# Side-chain substitutions in a minibinder against a bacterial SH3b protein

The target was an SH3b domain-containing protein from Pseudomonadota: MCQRVSSWMTVLSRALLLCLPALAVQAADYRSVEPGEGSAAAILYDSPSKKGVPQFIIRRYTPVEVVVNLEGWAKVRDAAGGLAWIERAALADRRTLQVTADRAEVHQAADTASPLAFQAEKGVALELLEAGPAGWAKVRHRDGQTGYLRANQVWGL

The starting design was an 89-residue minibinder: MRRFADVVVTSLKKNKDGSYTLAADVKLYDENGELLLDQGPEGGLVGFPMKISNAKDREEALAFYRQYIMNIFDVPDEDVTIVDKSPNQ

A model of the two together, with the target as the first chain:
């Protein structure tokens, strides 16, 4: 009885997979905004062209999620859910997180009982060093300080 | 051809989400002093209210806008002049 049900469910599962469009389920593709020449900010556009309309200006090291890739351009989502186009040359492979809490508490260990290493204000970008342990991330501030924060205090993890 | 950008910031407001909205009058000149562009806050490419995300304060928002003007017109820092005439600075 169990083997026939398993065999039937397996056949249906494979048939459904063959009938479904090949959608790639990918982990979110987060990048740090790091425009060239040490520029403090990058321009985002309404289209993948320098002839497009500038939509807004975003601070260096801000995390964005890449949702569409084109030659030379990426469509990205920011922490507010806004979508716009950025030159791929303005994106780095480095991962950063944006503090969404009013003040993120960064601890010396991945434990709320451990002492604080530092605090970071809302909107501050922190370099992602390690994803985990579960519910935590290890981060580095621009001044070189490191520590662990709760995952729910940031965007871009 | 060398060009010069004259920017008068007419509005700089902090939004509820922590971003800034900046509007300006923007003029671009060539090296002979001829006016190439004159756009106010209702302009197309520049001058219209621009959202600036993740600036720490008004001073950083102005600095980001300067870099925007430098990039959009390909004008070096020394050829950009910005005067903040926004209310209640």
């Amino acid at each position: 009885m169990c083997q026939r049900v398993s065999s039937w469910m397996t056949v249906l599962s494979r048939a459904l997979l063959l009938c479904l469009p090949a959608l790639a389920v990918q982990a979110a593709d987060y990048r740090s905004v790091e425009p060239g020449e040490g520029s403090a900010a990058a321009i985002l556009y309404d289209s993948p062209s320098k002839k497009g309309v500038p939509q807004f200006i975003i601070r260096r090291y801000t995390p964005v999620e890449v949702v569409v890739n084109l030659e030379g351009w990426a469509k990205v989502r920011d922490a507010a859910g806004g979508l716009a186009w950025i030159e791929r040359a303005a994106l780095a492979d480095r991962r950063t997180l944006q503090v969404t809490a009013d003040r993120a508490e960064v601890h010396q260990a991945a434990d709320t009982a451990s002492p604080l290493a530092f605090q970071a204000e809302k909107g501050v970008a922190l370099e992602l060093l390690e994803a985990g342990p579960a519910g935590w991330a290890k981060v580095r501030h621009r001044d070189g300080q490191t520590g662990y924060l709760r995952a729910n205090q940031v965007w871009g993890l | 051809m060398r060009r010069f950008a004259d920017v008068v910031v007419t509005s700089l407001k902090k939004n509820k989400d922590g971003s800034y909205t900046l509007a300006a009058d923007v003029k671009l000149y060539d090296e002979n002093g001829e006016l190439l562009l004159d756009q106010g806050p209702e302009g197309g490419l520049v001058g219209f209210p621009m959202k600036i995300s993740n600036a720490k304060d008004r001073e950083e928002a102005l600095a980001f806008y300067r870099q925007y003007i430098m990039n959009i017109f390909d004008v070096p820092d020394e050829d950009v002049t910005i005067v903040d005439k926004s209310p209640n600075q």

The site centered on a target strand running from Gln55 to Arg59, which paired with the binder's fourth strand through backbone hydrogen bonds. Alongside it, the binder's first helix lay against target residues including Ser39, Ala40, Ala41, Ile43 and Pro54.

Binding was never measured, and all structures and outcomes here are computed predictions. Each mutant was compared with the parent sequence, meaning the best design up to that point.

## Lys51→Tyr

Binder Lys51 rested against target Phe56 and shared a backbone hydrogen bond with Ile57. With tyrosine there, predicted binding was weaker than that of the parent sequence, which was retained. The mutant could not be placed reliably on the target, so its contacts offered no explanation.

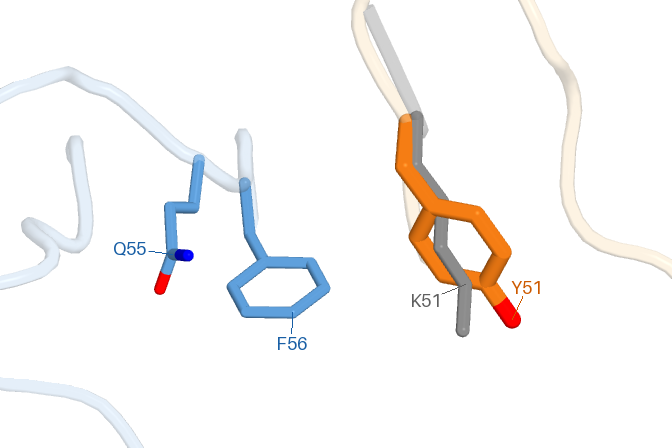
Lys51→Tyr, with the old side chain in gray, the new one in orange and target Gln55 and Phe56 in blue. These views use one predicted model apiece and draw its polar contacts as dashes; the text counts only contacts that most of the models share.

## Phe64→Met + Tyr68→Ser

This mutant replaced two rings on the binder's helix: Phe64, which touched target Ala40, Ala41 and Arg59, and Tyr68, which touched Ile43, Pro54 and Ile57. Its modeled grip loosened sharply, and the pair was dropped. No dependable binding arrangement emerged. Losing aromatic surface probably hurt, although the two effects could not be separated.

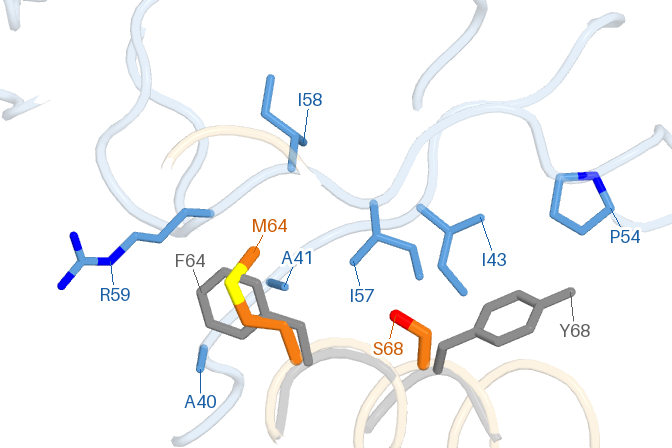
Phe64→Met + Tyr68→Ser near target Ala40, Ala41, Ile43, Pro54, Ile57 and Arg59.

## Lys51→Ile + Ile52→Leu

Both substitutions fell on the binder's pairing strand, where Lys51 lay against target Phe56 and Ile52 against Ile57. When they were modeled, the complex was greatly destabilized, and neither was kept. The binder's position became uncertain, leaving both the cause and each substitution's share unknown.

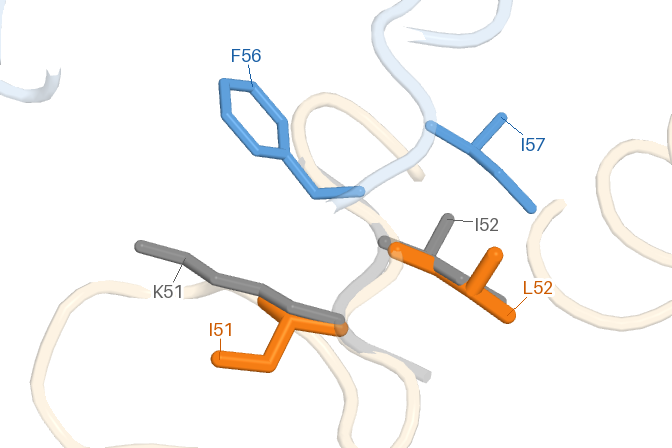
Lys51→Ile + Ile52→Leu, overlaid on the parent's pose, with target Phe56 and Ile57.

## Phe64→Trp

Here a larger ring replaced binder Phe64 in its place among target Ala40, Ala41 and Arg59. Compared with the parent sequence, the mutant showed a large loss of predicted affinity and was set aside. There was no trustworthy complex to inspect, but tryptophan may have been too bulky for the space.

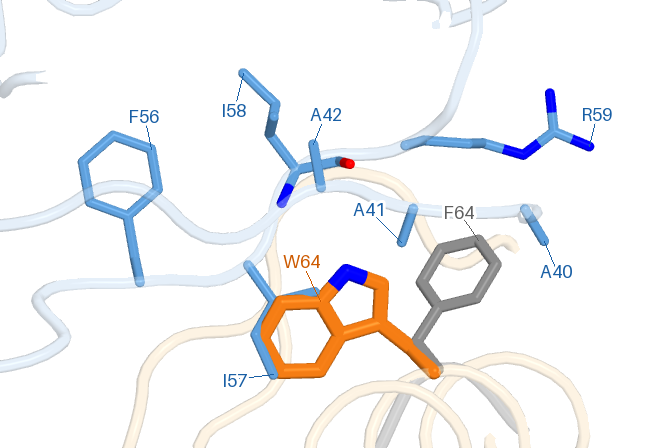
Phe64→Trp, overlaid on the parent's pose, with target Ala40 to Ala42 and Phe56 to Arg59.

## Leu45→Lys + Met50→Ile

Leu45, in a binder loop, touched target Pro54, while Met50, on the pairing strand, touched Pro54, Phe56 and Ile57. With lysine and isoleucine in their places, predicted binding was stronger, and this mutant became the parent sequence.

Binder Lys45 hydrogen-bonded to the backbone of the target's Lys51. Ile50 kept methionine's partners and added target Gln55, while binder Ile72 came into contact with target Ile43. Either the new hydrogen bond or isoleucine's preference for strands could have helped, but neither substitution was tested alone.

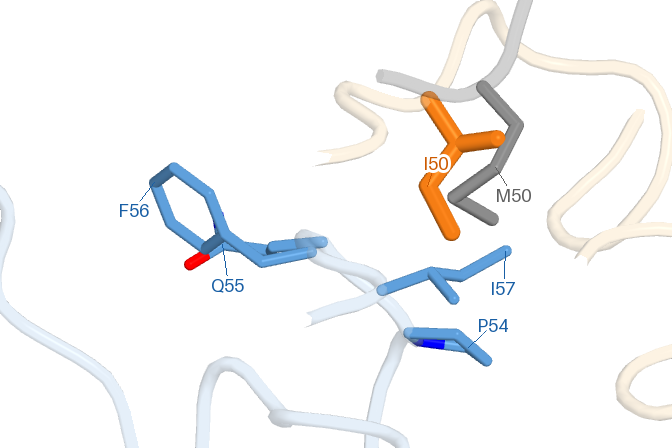
Met50→Ile beside target Pro54, Gln55, Phe56 and Ile57.

## Tyr68→Phe

This substitution removed the hydroxyl from binder Tyr68, which sat on target Ile43, Pro54 and Ile57. The predicted grip tightened, and Phe68 was carried forward. The ring still met the same residues. All are nonpolar, so the patch probably suited a ring with no hydroxyl in need of water or a hydrogen-bond partner.

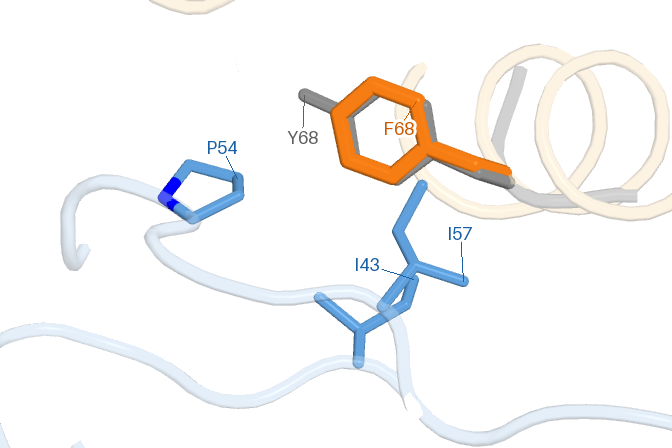
Tyr68→Phe against target Ile43, Pro54 and Ile57.

## Asn54→Tyr

Binder Asn54, in the loop after the pairing strand, touched target Arg59 and Gly123 and hydrogen-bonded to Thr62 and Gln98. When tyrosine was modeled there, the stability of the complex was essentially unaffected, so the parent sequence stayed.

Tyr54 gave up those hydrogen bonds and lay against target Arg59, Lys122, Gly123 and Val124. Binder Ser53 lost its backbone bond to target Arg59, while binder Lys45 regained an intermittent bond to the backbone of target Lys51. The gains may have roughly offset the losses.

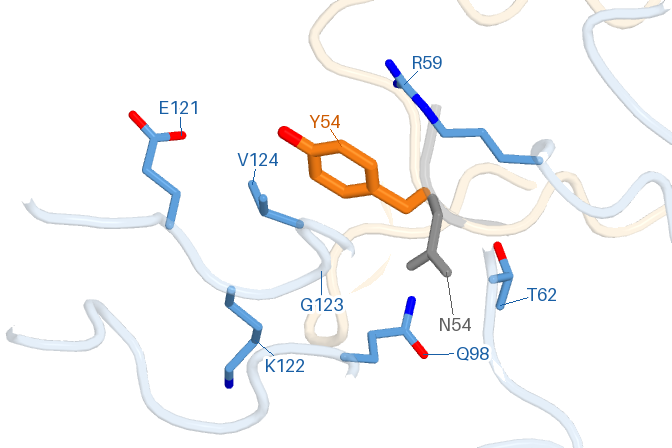
Asn54→Tyr with target Arg59, Thr62, Gln98 and Glu121 to Val124.

## Gln67→Glu

In the parent sequence, Gln67 on the binder's helix hydrogen-bonded to the backbone of target Ala40. The binder carrying glutamate instead showed a gain in predicted affinity and became the new parent.

Glu67 bonded to the backbones of both Ala40 and Ala41 and nestled against Ser39 and Ala40. A carboxylate is a good acceptor for backbone NH groups, which likely suited this stretch of the target.

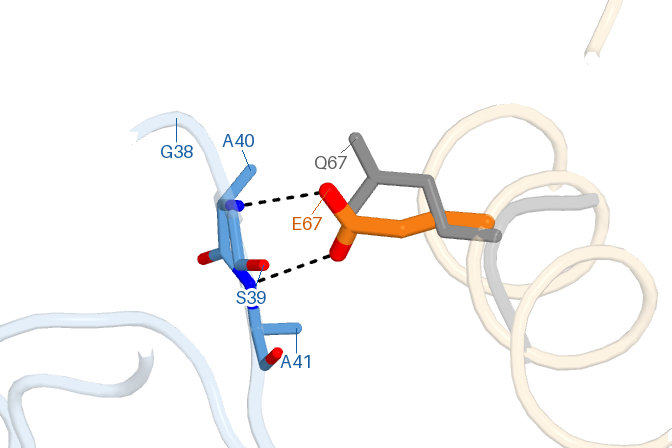
Gln67→Glu beside target Gly38, Ser39, Ala40 and Ala41.

## Asn54→Phe

Phenylalanine replaced binder Asn54, which leaned on target Arg59 and hydrogen-bonded to Thr62 and Gln98. This mutant's computed binding was weaker than the parent's, so asparagine remained.

Phe54 touched only target Gly123. Target Arg59 also lost its backbone bond with binder Ser53 and its contact with the like-charged binder Lys56. Unlike tyrosine, this ring apparently found too little new packing to repay the lost hydrogen bonds.

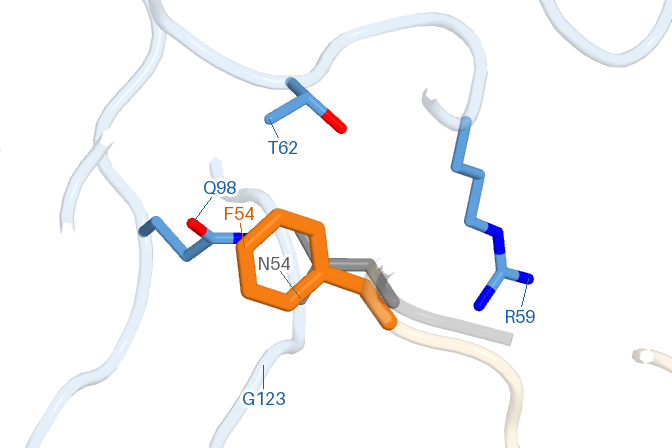
Asn54→Phe with target Arg59, Thr62, Gln98 and Gly123.

## Glu67→Ser + Phe68→Met

These substitutions altered neighbors on the binder's helix: Glu67, bonded to the backbone of target Ala40 and Ala41, and Phe68, seated on Ile43, Pro54 and Ile57. The modeled grip loosened greatly, and both were discarded.

The binder shifted, Ser67 made no lasting contact, and binder Ile72 parted from target Ile43, although Met68 kept the ring's partners. Serine was plausibly too short to reach the target backbone, but methionine may also have contributed.

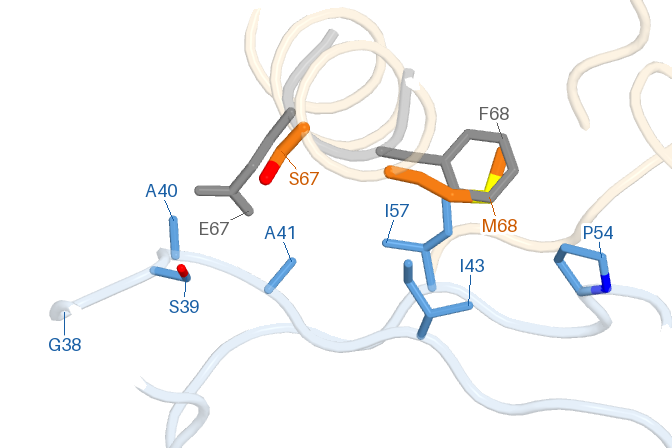
Glu67→Ser + Phe68→Met with target Gly38 to Ala41, Ile43, Pro54 and Ile57.

## Ile50→Leu

Binder Ile50, which spanned target Pro54, Gln55, Phe56 and Ile57, was exchanged for its isomer. In the model, the complex was destabilized, and isoleucine was retained.

Leu50 touched the same residues, and the backbone of binder Asn54 even gained a hydrogen bond to target Arg59, so the contacts did not explain the result. Isoleucine, which branches closer to the backbone, may have supported the strand better.

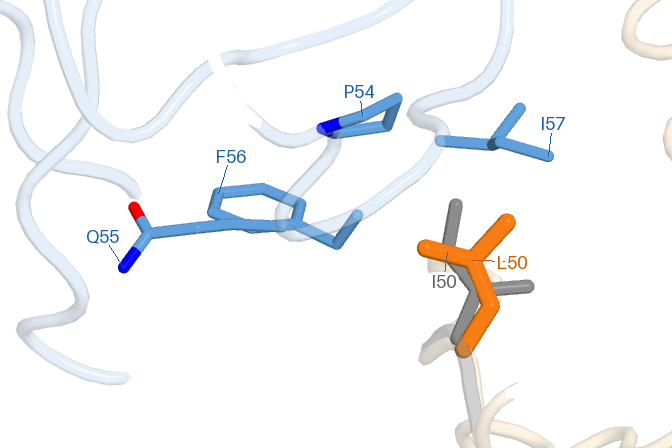
Ile50→Leu beside target Pro54, Gln55, Phe56 and Ile57.

## Phe68→Leu

Leucine replaced the binder ring covering target Ile43, Pro54 and Ile57. Relative to the parent sequence, this mutant showed a steep loss of predicted affinity and was not kept. Its placement was unreliable, but the result suggested that this patch needed the size or flatness of a ring as well as nonpolar character.

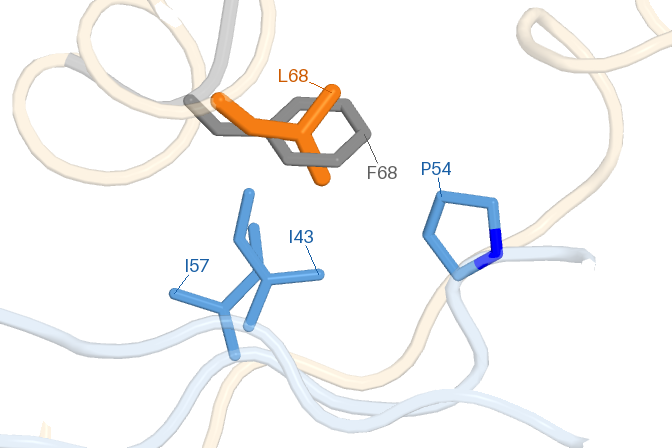
Phe68→Leu with target Ile43, Pro54 and Ile57.

## Glu60→Asp

Glu60, on the binder's helix, formed a salt bridge with target Arg59, and aspartate offered the same charge on a shorter side chain. Predicted binding was far weaker than the parent's, so glutamate stayed. No convincing complex was found. The salt bridge may have depended on glutamate's reach, and aspartate is also generally less favorable in helices.

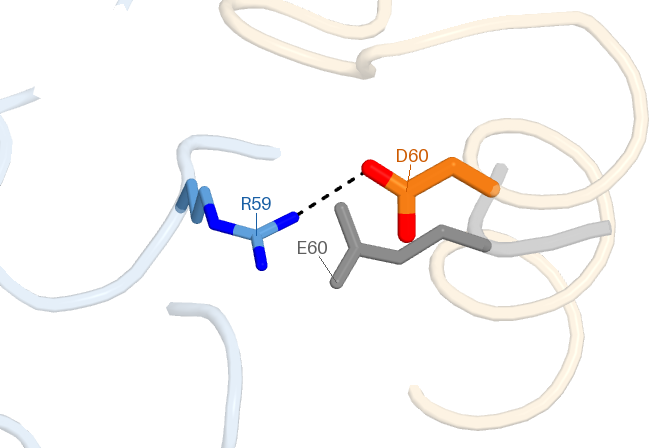
Glu60→Asp near target Arg59.

## Asn54→Ser

A smaller polar residue replaced binder Asn54, the partner of target Arg59, Thr62 and Gln98. The computed grip loosened dramatically, and the parent sequence stood.

Ser54 still touched Arg59 and bonded to Gln98, and its backbone gained a bond to Arg59. However, the Thr62 bond vanished, as did the backbone bond between binder Ser53 and target Arg59. Those losses probably mattered, but both aromatic mutants shared them, so they did not explain the size of the drop.

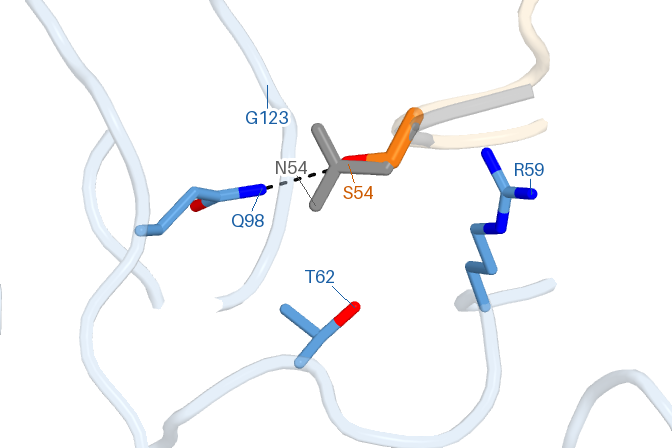
Asn54→Ser with target Arg59, Thr62, Gln98 and Gly123.

## Ser53→Leu

Binder Ser53, on the pairing strand, made backbone hydrogen bonds with target Ile57 and Arg59 and touched Ile58. When leucine was modeled there, the complex was stabilized, and the substitution was kept.

Leu53 preserved those interactions and also reached target Phe56. The backbone of binder Asn54 gained a bond to target Arg59, and binder Phe64 met target Ile57. Leucine likely helped by covering nonpolar surface without disturbing the strand pairing.

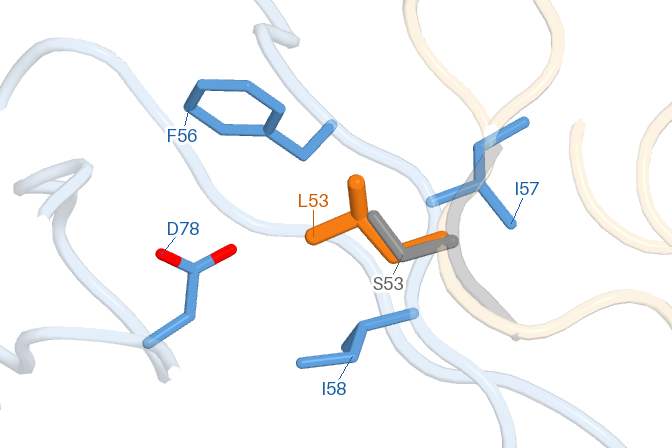
Ser53→Leu with target Phe56, Ile57, Ile58 and Asp78.

## Leu45→Lys + Met50→Ile + Ser53→Leu + Gln67→Glu + Tyr68→Phe

The best design overall combined these five substitutions: MRRFADVVVTSLKKNKDGSYTLAADVKLYDENGELLLDQGPEGGKVGFPIKILNAKDREEALAFYREFIMNIFDVPDEDVTIVDKSPNQ

It was predicted to bind far better than the starting design, and its interface was modeled with confidence.

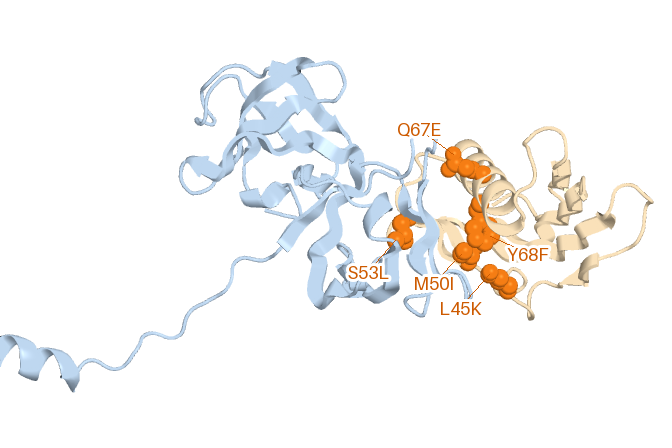
The whole final complex, with the target in pale blue, the binder in pale orange and side chains that differ from the start as orange spheres.

## What this target wants from a binder

The predictions favored a binder strand paired with the backbone of target Ile57 and Arg59, with nonpolar side chains covering target Pro54 to Ile58. Isoleucine was preferred over leucine at binder position 50, and leucine over serine at 53. Binder Lys51 and Ile52 were best left alone, while Lys45 was favored only as part of a pair with Ile50. Binder Asn54 supplied hydrogen bonds to target Thr62 and Gln98. Tyrosine roughly matched it, but phenylalanine and especially serine fell short.

On the binder's helix, the models favored phenylalanine at 64 and 68 for packing, Glu60 for the salt bridge to target Arg59, and Glu67 for the backbone of target Ala40 and Ala41. They argued against enlarging the ring at 64, giving up the ring at 68 or shortening the acid at 60. Side-chain shape and reach appeared to matter even when charge or nonpolar character was preserved.